Student: The target is a DUF2914 domain-containing protein from Campylobacterales.

Target sequence: MKKILLFMLLLSLSLFAQENKPEVDCLILEDENSIICKYILSRETTDKNITFEWIDPEGNVSRTKDVVVLSNHGSAYDFRYINGRQKGIWTFRVIDNNQIYKTEFEIK

Starting minibinder sequence: EENFDFESFNLSPEERIINETLGESADLPEVAEKFRKQLSSASLESLLSYRYILKAKQKRGPNSEKLKELIKIADEAFRKYLRENKQ

The two are predicted to dock like this:
């Protein structure tokens, strides 16, 4: 029947998933006036030091958080309230060894 | 066996727990108490993960009564953590 073809299609889809590629994203929680940001990374067998930076619309680093990602953990998060923060485009930046990952969000 | 478990390769423990909880057929109070117990000893990192995943689901899809309840539980667990660790 078509079971072998369906199986090959499923394998192809997993190849395009890029499962180990780091991911940075932020979610604005309007009902709480807060922002939560995530960094998703490949799990490693040892602890890993990374740095989060929150960059305001003028380009200044507003917050720096040093994080230890424990062995076999694949994520880290940071959180801030919006109240009193400058309106405009912000950047959440992750420094992981010599790699920099970032995303933007807007405080309206 | 391994070939049909692609989704588990990408799922965090928190996402797996949330998906399992949302899929349970038990009564909402029973489901809620189980989830509350699951979160009661969670680290700050896990609590933030739970909150992110639940809120993202709320923004992207149907906001079921079960999802609303899980969000309330995660918020309460997070607020409790902050109260107990603000020292």
């Amino acid at each position: 029947m078509k079971k072998i073809l369906l199986f090959m299609l499923l394998l192809s889809l997993s190849l395009f998933a890029q499962e180990n590629k780091p991911e940075v994203d932020c979610l604005i929680l309007e009902d709480e006036n807060s922002i939560i940001c995530k960094y998703i990374l490949s799990r490693e067998t040892t602890d890993k030091n990374i740095t989060f930076e929150w960059i305001d619309p003028e380009g200044n680093v507003s917050r720096t958080k040093d994080v230890v990602v424990l062995s076999n953990h694949g994520s880290a998060y940071d959180f801030r309230y919006i109240n009193g923060r400058q309106k405009g485009i912000w950047t959440f930046r992750v420094i992981d060894n010599n790699q920099i990952y970032k995303t933007e969000f807007e405080i309206k | 066996e391994e070939n049909f478990d692609f989704e588990s390769f990408n799922l965090s423990p928190e996402e797996r727990i949330i998906n399992e909880t949302l899929g349970e057929s038990a009564d909402l109070p029973e489901v809620a108490e189980k989830f509350r117990k699951q979160l009661s000893s969670a680290s700050l990192e896990s609590l933030l993960s739970y909150r992110y995943i639940l809120k993202a689901k709320q923004k992207r899809g149907p906001n079921s009564e079960k999802l609303k309840e899980l969000i309330k539980i995660a918020d309460e667990a997070f607020r409790k953590y902050l109260r107990e660790n603000k020292q």

Tutor: All structures and outcomes here are computed predictions, not measurements.

Student: In the first round, what does F9R+R51K in the binder do to predicted target engagement?

Tutor: Probably much stronger engagement, so this variant becomes the parent, the design that further substitutions build on. On helix 3, K51 keeps arginine's salt bridge to target E32 and adds packing against target I36. In a loop, R9 grazes target R43, where F9 has no steady partner. Binder L11 gains a backbone hydrogen bond to R43, while binder K59 stops packing against target L27. Neither substitution can take the credit alone.

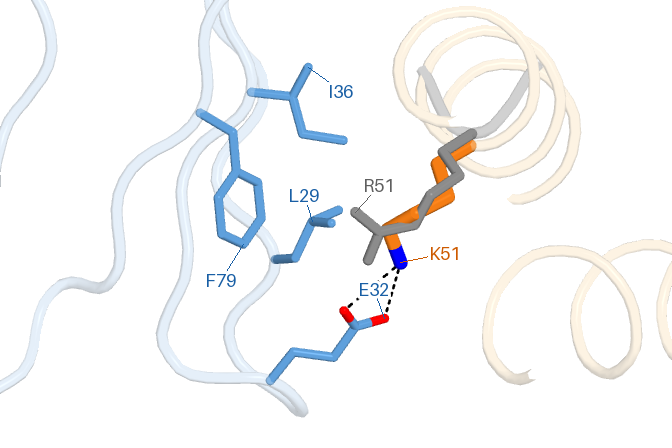
R51K beside target L29, E32, I36 and F79, with the old side chain gray, the new one orange and target residues blue. Only one of the repeated predictions is pictured each time, with dashes for its possible hydrogen bonds; the discussion ignores those that don't recur across predictions.

Student: Is the N10L variant predicted to bind worse than the parent?

Tutor: No, it comes out about equivalent, and the parent stays. This loop position goes from brushing target R43 to making a backbone hydrogen bond with it, for no evident gain.

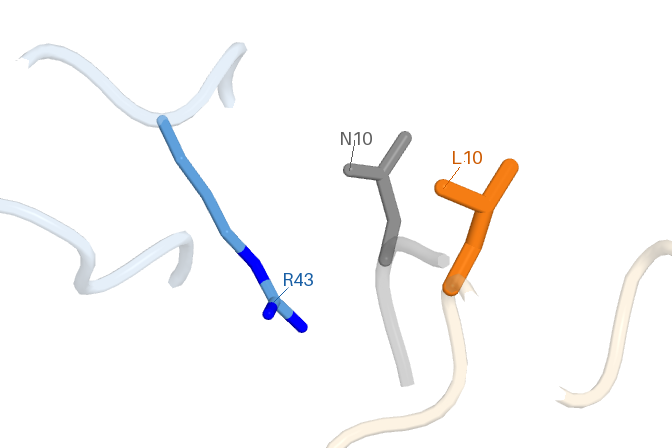
N10L beside target R43.

Student: Is F78L+L82A enhancing, neutral or detrimental for modelled affinity?

Tutor: Strongly detrimental, so it is dropped. On helix 4, F78 rests against target F79 and L82 lightly touches target Y81. Neither smaller replacement holds a steady contact. The binder shifts, losing L11's hydrogen bond and K51's packing. This aromatic patch may help position the binder, though the pair doesn't separate the two losses.

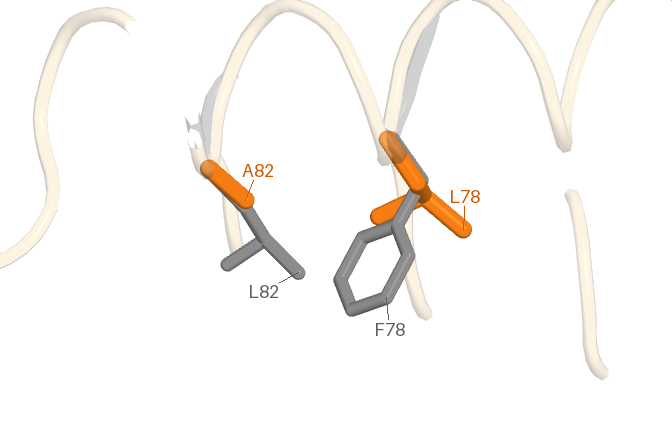
F78L+L82A, with the old binder laid onto the new pose.

Student: My colleague expects K55R to bind more poorly than the parent. Is that true?

Tutor: No, it is predicted to bind more strongly and becomes the parent. On helix 3, both side chains lie against target L29 and form salt bridges with target D31 and E32. Binder L48 gains packing against target I36, though binder D75 comes near the like-charged D31. Arginine's broad guanidinium group may suit this acidic loop better.

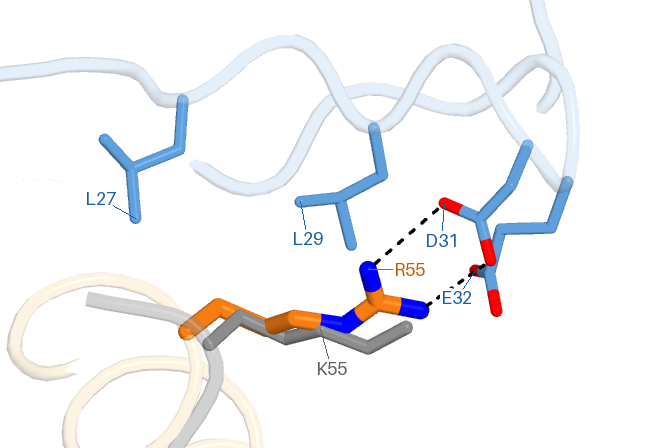
K55R beside target L27, L29, D31 and E32.

Student: Predict the consequence of P62M+F78H for engagement.

Tutor: Probably stronger engagement, and both are carried forward. Loop position 62 has no lasting target contact before or after. H78 keeps a flat ring against target F79, and binder L82 now settles against target Y81. That suggests a better fit for helix 4, but replacing the proline could also matter.

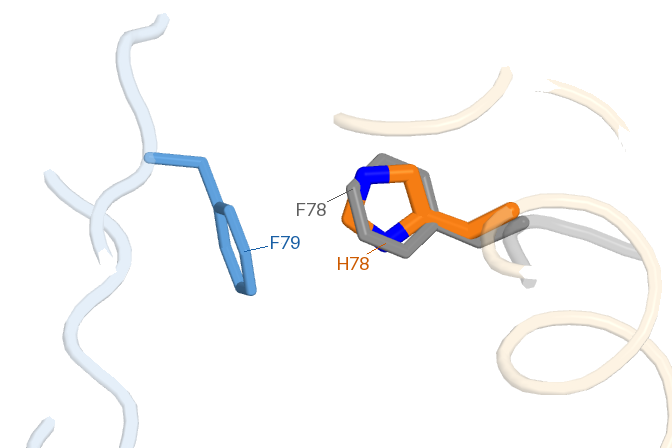
F78H beside target F79.

Student: Is R55Y expected to bind worse than this parent?

Tutor: Yes, worse, so R55 stays. Tyrosine still covers target L29 but cannot make the salt bridge to target D31, the one R55 retains in this parent. Binder L11, L48 and Y52 also lose contacts. Bulk without positive charge seems insufficient here.

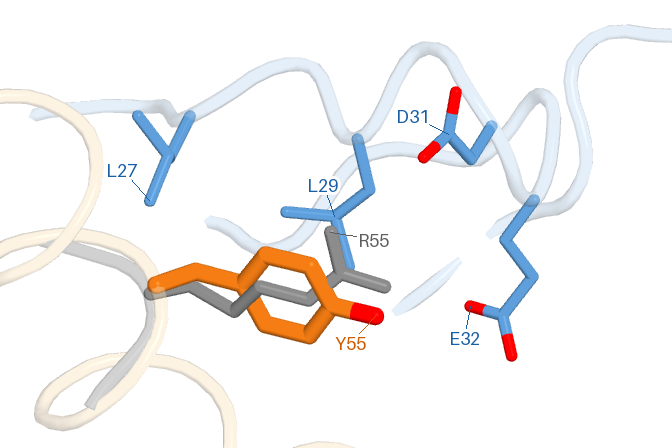
R55Y beside target L27, L29, D31 and E32.

Student: How would you classify the effect of V31G+E45Q on predicted affinity?

Tutor: Neutral, leaving the parent unchanged. Binder position 31, on helix 2, makes no steady target contact either way. On helix 3, Q45 loses glutamate's packing against target A76 but keeps the hydrogen bond to target Y77's backbone, which needs no charge.

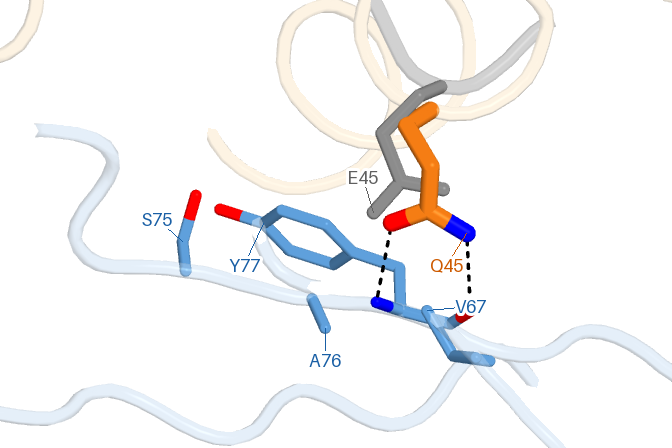
E45Q beside target V67, S75, A76 and Y77.

Student: My colleague thinks E2R+H78M weakens binding. Do the predictions agree?

Tutor: Yes, it is predicted to be weaker and is set aside. Loop position 2 has no stable target contact with either residue, and M78 still meets target F79, so the contacts don't explain the drop. A flexible chain might fit F79 less well than a ring, but E2R could also contribute.

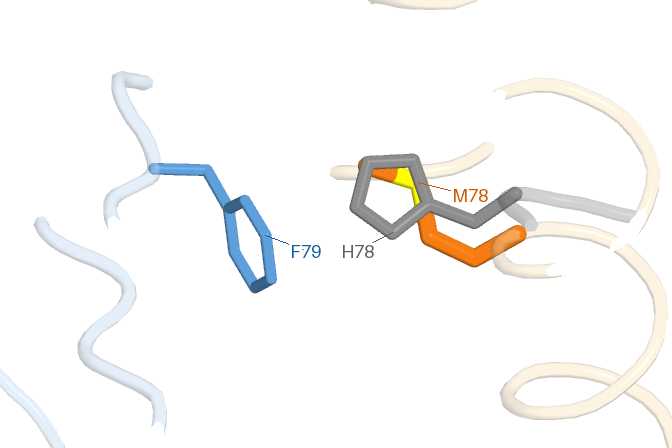
H78M beside target F79.

Student: What do you predict for engagement with E2Y?

Tutor: Probably no real change, so the parent stays. Tyrosine finds no steady partner there either. Binder L82 loses its packing against target Y81 without apparent cost, suggesting that this contact is dispensable.

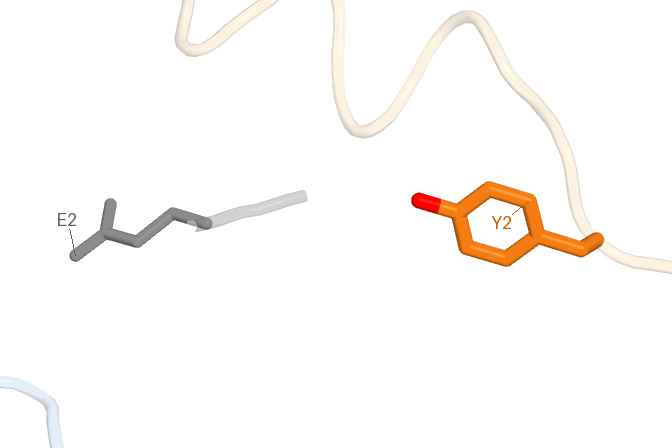
E2Y, with the old binder laid onto the new pose.

Student: Is E2K+L11V modelled as a worse binder than the parent?

Tutor: No, about equivalent, and it isn't kept. K2 makes no lasting contact, and V11 only skims target R43 where L11 makes a backbone hydrogen bond. That loop bond appears to contribute little.

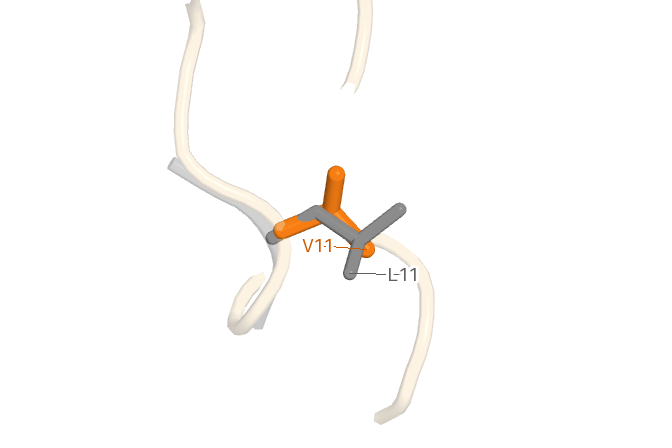
L11V in close-up.

Student: For the next round, is Y52D+R55W enhancing, neutral or detrimental?

Tutor: Strongly detrimental to predicted affinity, so the parent stays. On the parent's helix 3, Y52 lies across target L27, I36, C37, K38 and Y77, while R55 covers target L29 and pairs with D31. The variant cannot be placed reliably, so its contacts are unknown. Aspartate would put a short, charged group on a largely hydrophobic surface, and tryptophan cannot form a salt bridge. Either or both could be responsible.

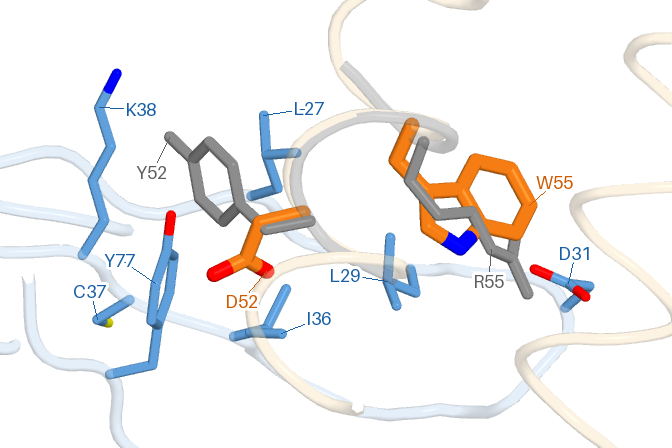
Y52D+R55W laid onto the parent's pose, beside target L27, L29, D31, I36, C37, K38 and Y77.

Student: Is it true, as my colleague thinks, that H78I binds more poorly?

Tutor: Yes, it is predicted to bind far more poorly, so H78 stays. Isoleucine loses hold of target F79, the pose moves and binder L82 stops packing against target Y81. New packing of binder E45 against target Y77, and binder D75's retreat from target D31, don't compensate. This lone substitution shows that position 78 matters, probably because a flat ring fits F79 better than a branched aliphatic group.

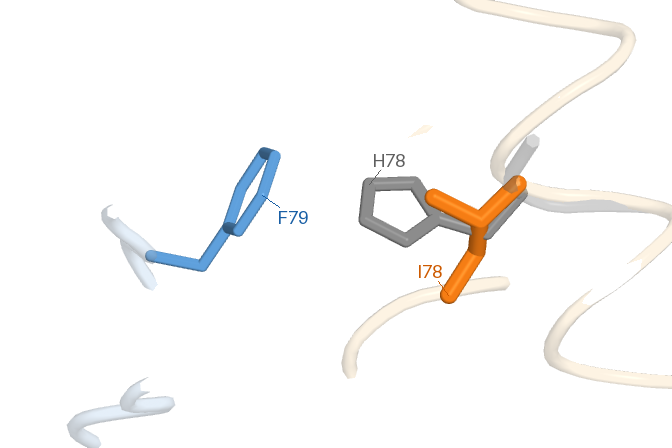
H78I beside target F79.

Student: Predict what K51Q+A56L does to engagement.

Tutor: Probably no change, and the parent is retained. Q51 gives up the salt bridge to target E32 but still leans on target I36, while position 56 only grazes target L27 either way. Binder E45, L48 and D75 gain packing against target Y77, D78 and E32 respectively, and binder Y52 loses target C37. The salt bridge seems dispensable, unless those gains offset its loss.

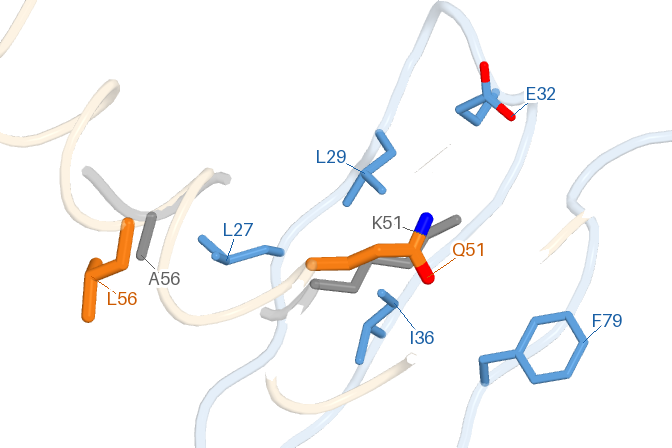
K51Q+A56L beside target L27, L29, E32, I36 and F79.

Student: Is E2L+R55G predicted to bind worse than the parent?

Tutor: Yes, worse, so it is dropped. L2 has no steady partner, and G55 loses the salt bridge to target D31, merely brushing target L27 and L29. The pose shifts and binder L11, L48 and Y52 lose contacts, although binder R79 now pairs with target E32. Losing arginine is the likelier cause, in line with R55Y.

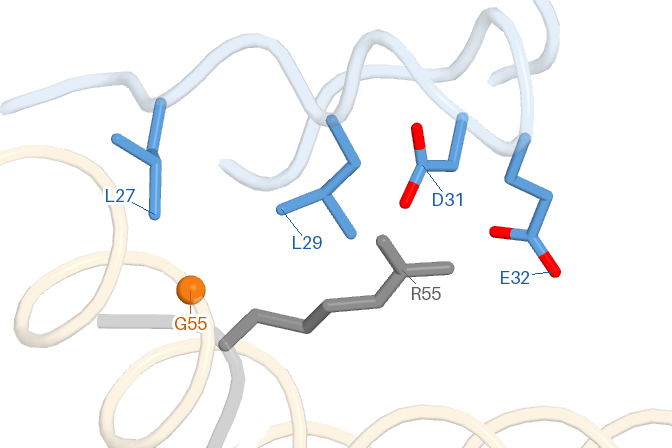
R55G beside target L27, L29, D31 and E32.

Student: Classify the effect of N10S+R79K on computed affinity.

Tutor: Neutral, so neither is kept. S10 skims target R43 much as asparagine does, and binder K79 gives up only arginine's faint touch on target E32. Both positions look peripheral.

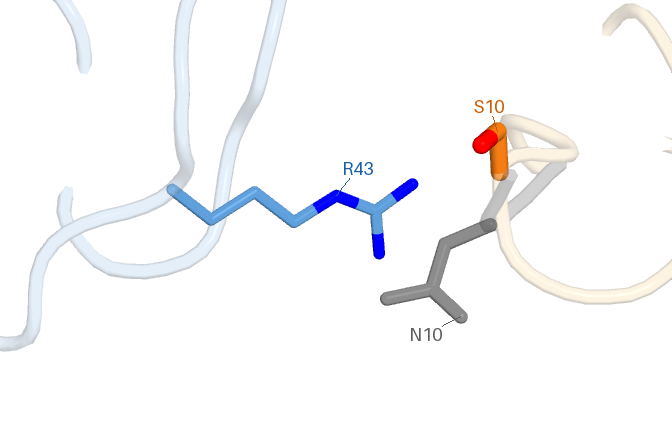
N10S beside target R43.

Student: My colleague expects poorer binding from K51A. What is your opinion?

Tutor: The prediction agrees, so K51 stays. Alanine loses the salt bridge to target E32 and scarcely reaches target I36. Binder L11 and S49 lose hydrogen bonds, and binder L48 comes off I36. New contacts from binder D75 and R79 to E32 don't make up for that. Since the glutamine variant fares as well as the parent, reaching I36 probably matters more than charge.

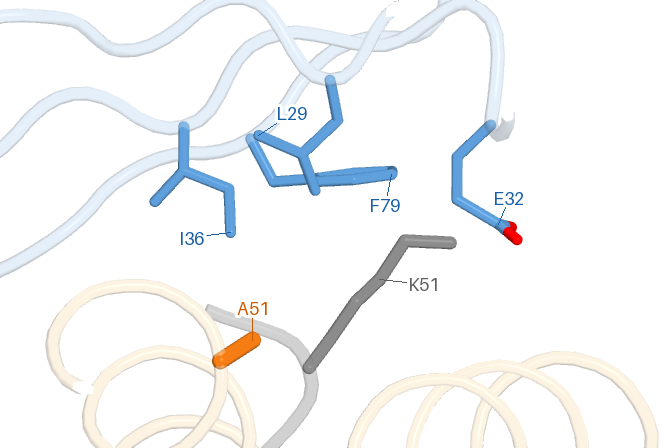
K51A beside target L29, E32, I36 and F79.

Student: Which design is best overall?

Tutor: The one carrying F9R+R51K+K55R+P62M+F78H. It is predicted to bind far better than the start, with a confidently modelled interface.

Final sequence: EENFDFESRNLSPEERIINETLGESADLPEVAEKFRKQLSSASLESLLSYKYILRAKQKRGMNSEKLKELIKIADEAHRKYLRENKQ

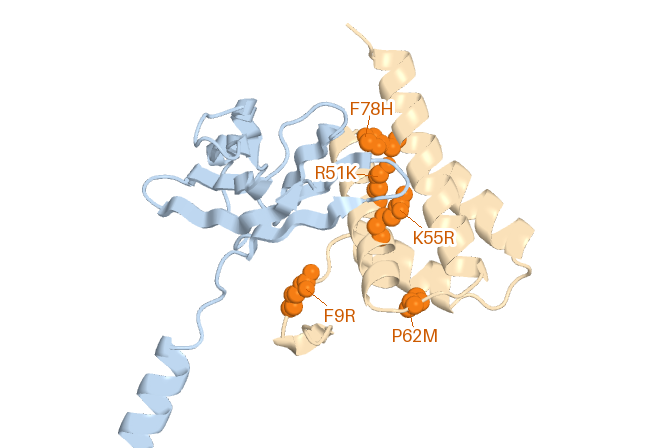
The final complex, with the target pale blue, the binder pale orange and the side chains that differ from the start as orange spheres.

Student: So what does this target want from a binder?

Tutor: The predictions favor a helix that lays hydrophobic groups across the target's strands and offers positive charge to its acidic loop. Binder L48 and the aromatic Y52 together cover target L27, I36, Y77 and F79, while binder E45 and S49 hydrogen-bond to Y77, though none of these four is varied alone. Binder position 51 favors a chain long enough to reach target I36, position 55 an arginine spanning target L29 and D31, and position 78 a flat ring against target F79.

Changes at binder positions 10 and 11 make little difference. The predictions disfavor alanine at 51, uncharged residues at 55, especially tryptophan combined with aspartate at 52, and aliphatic chains at 78, above all branched ones.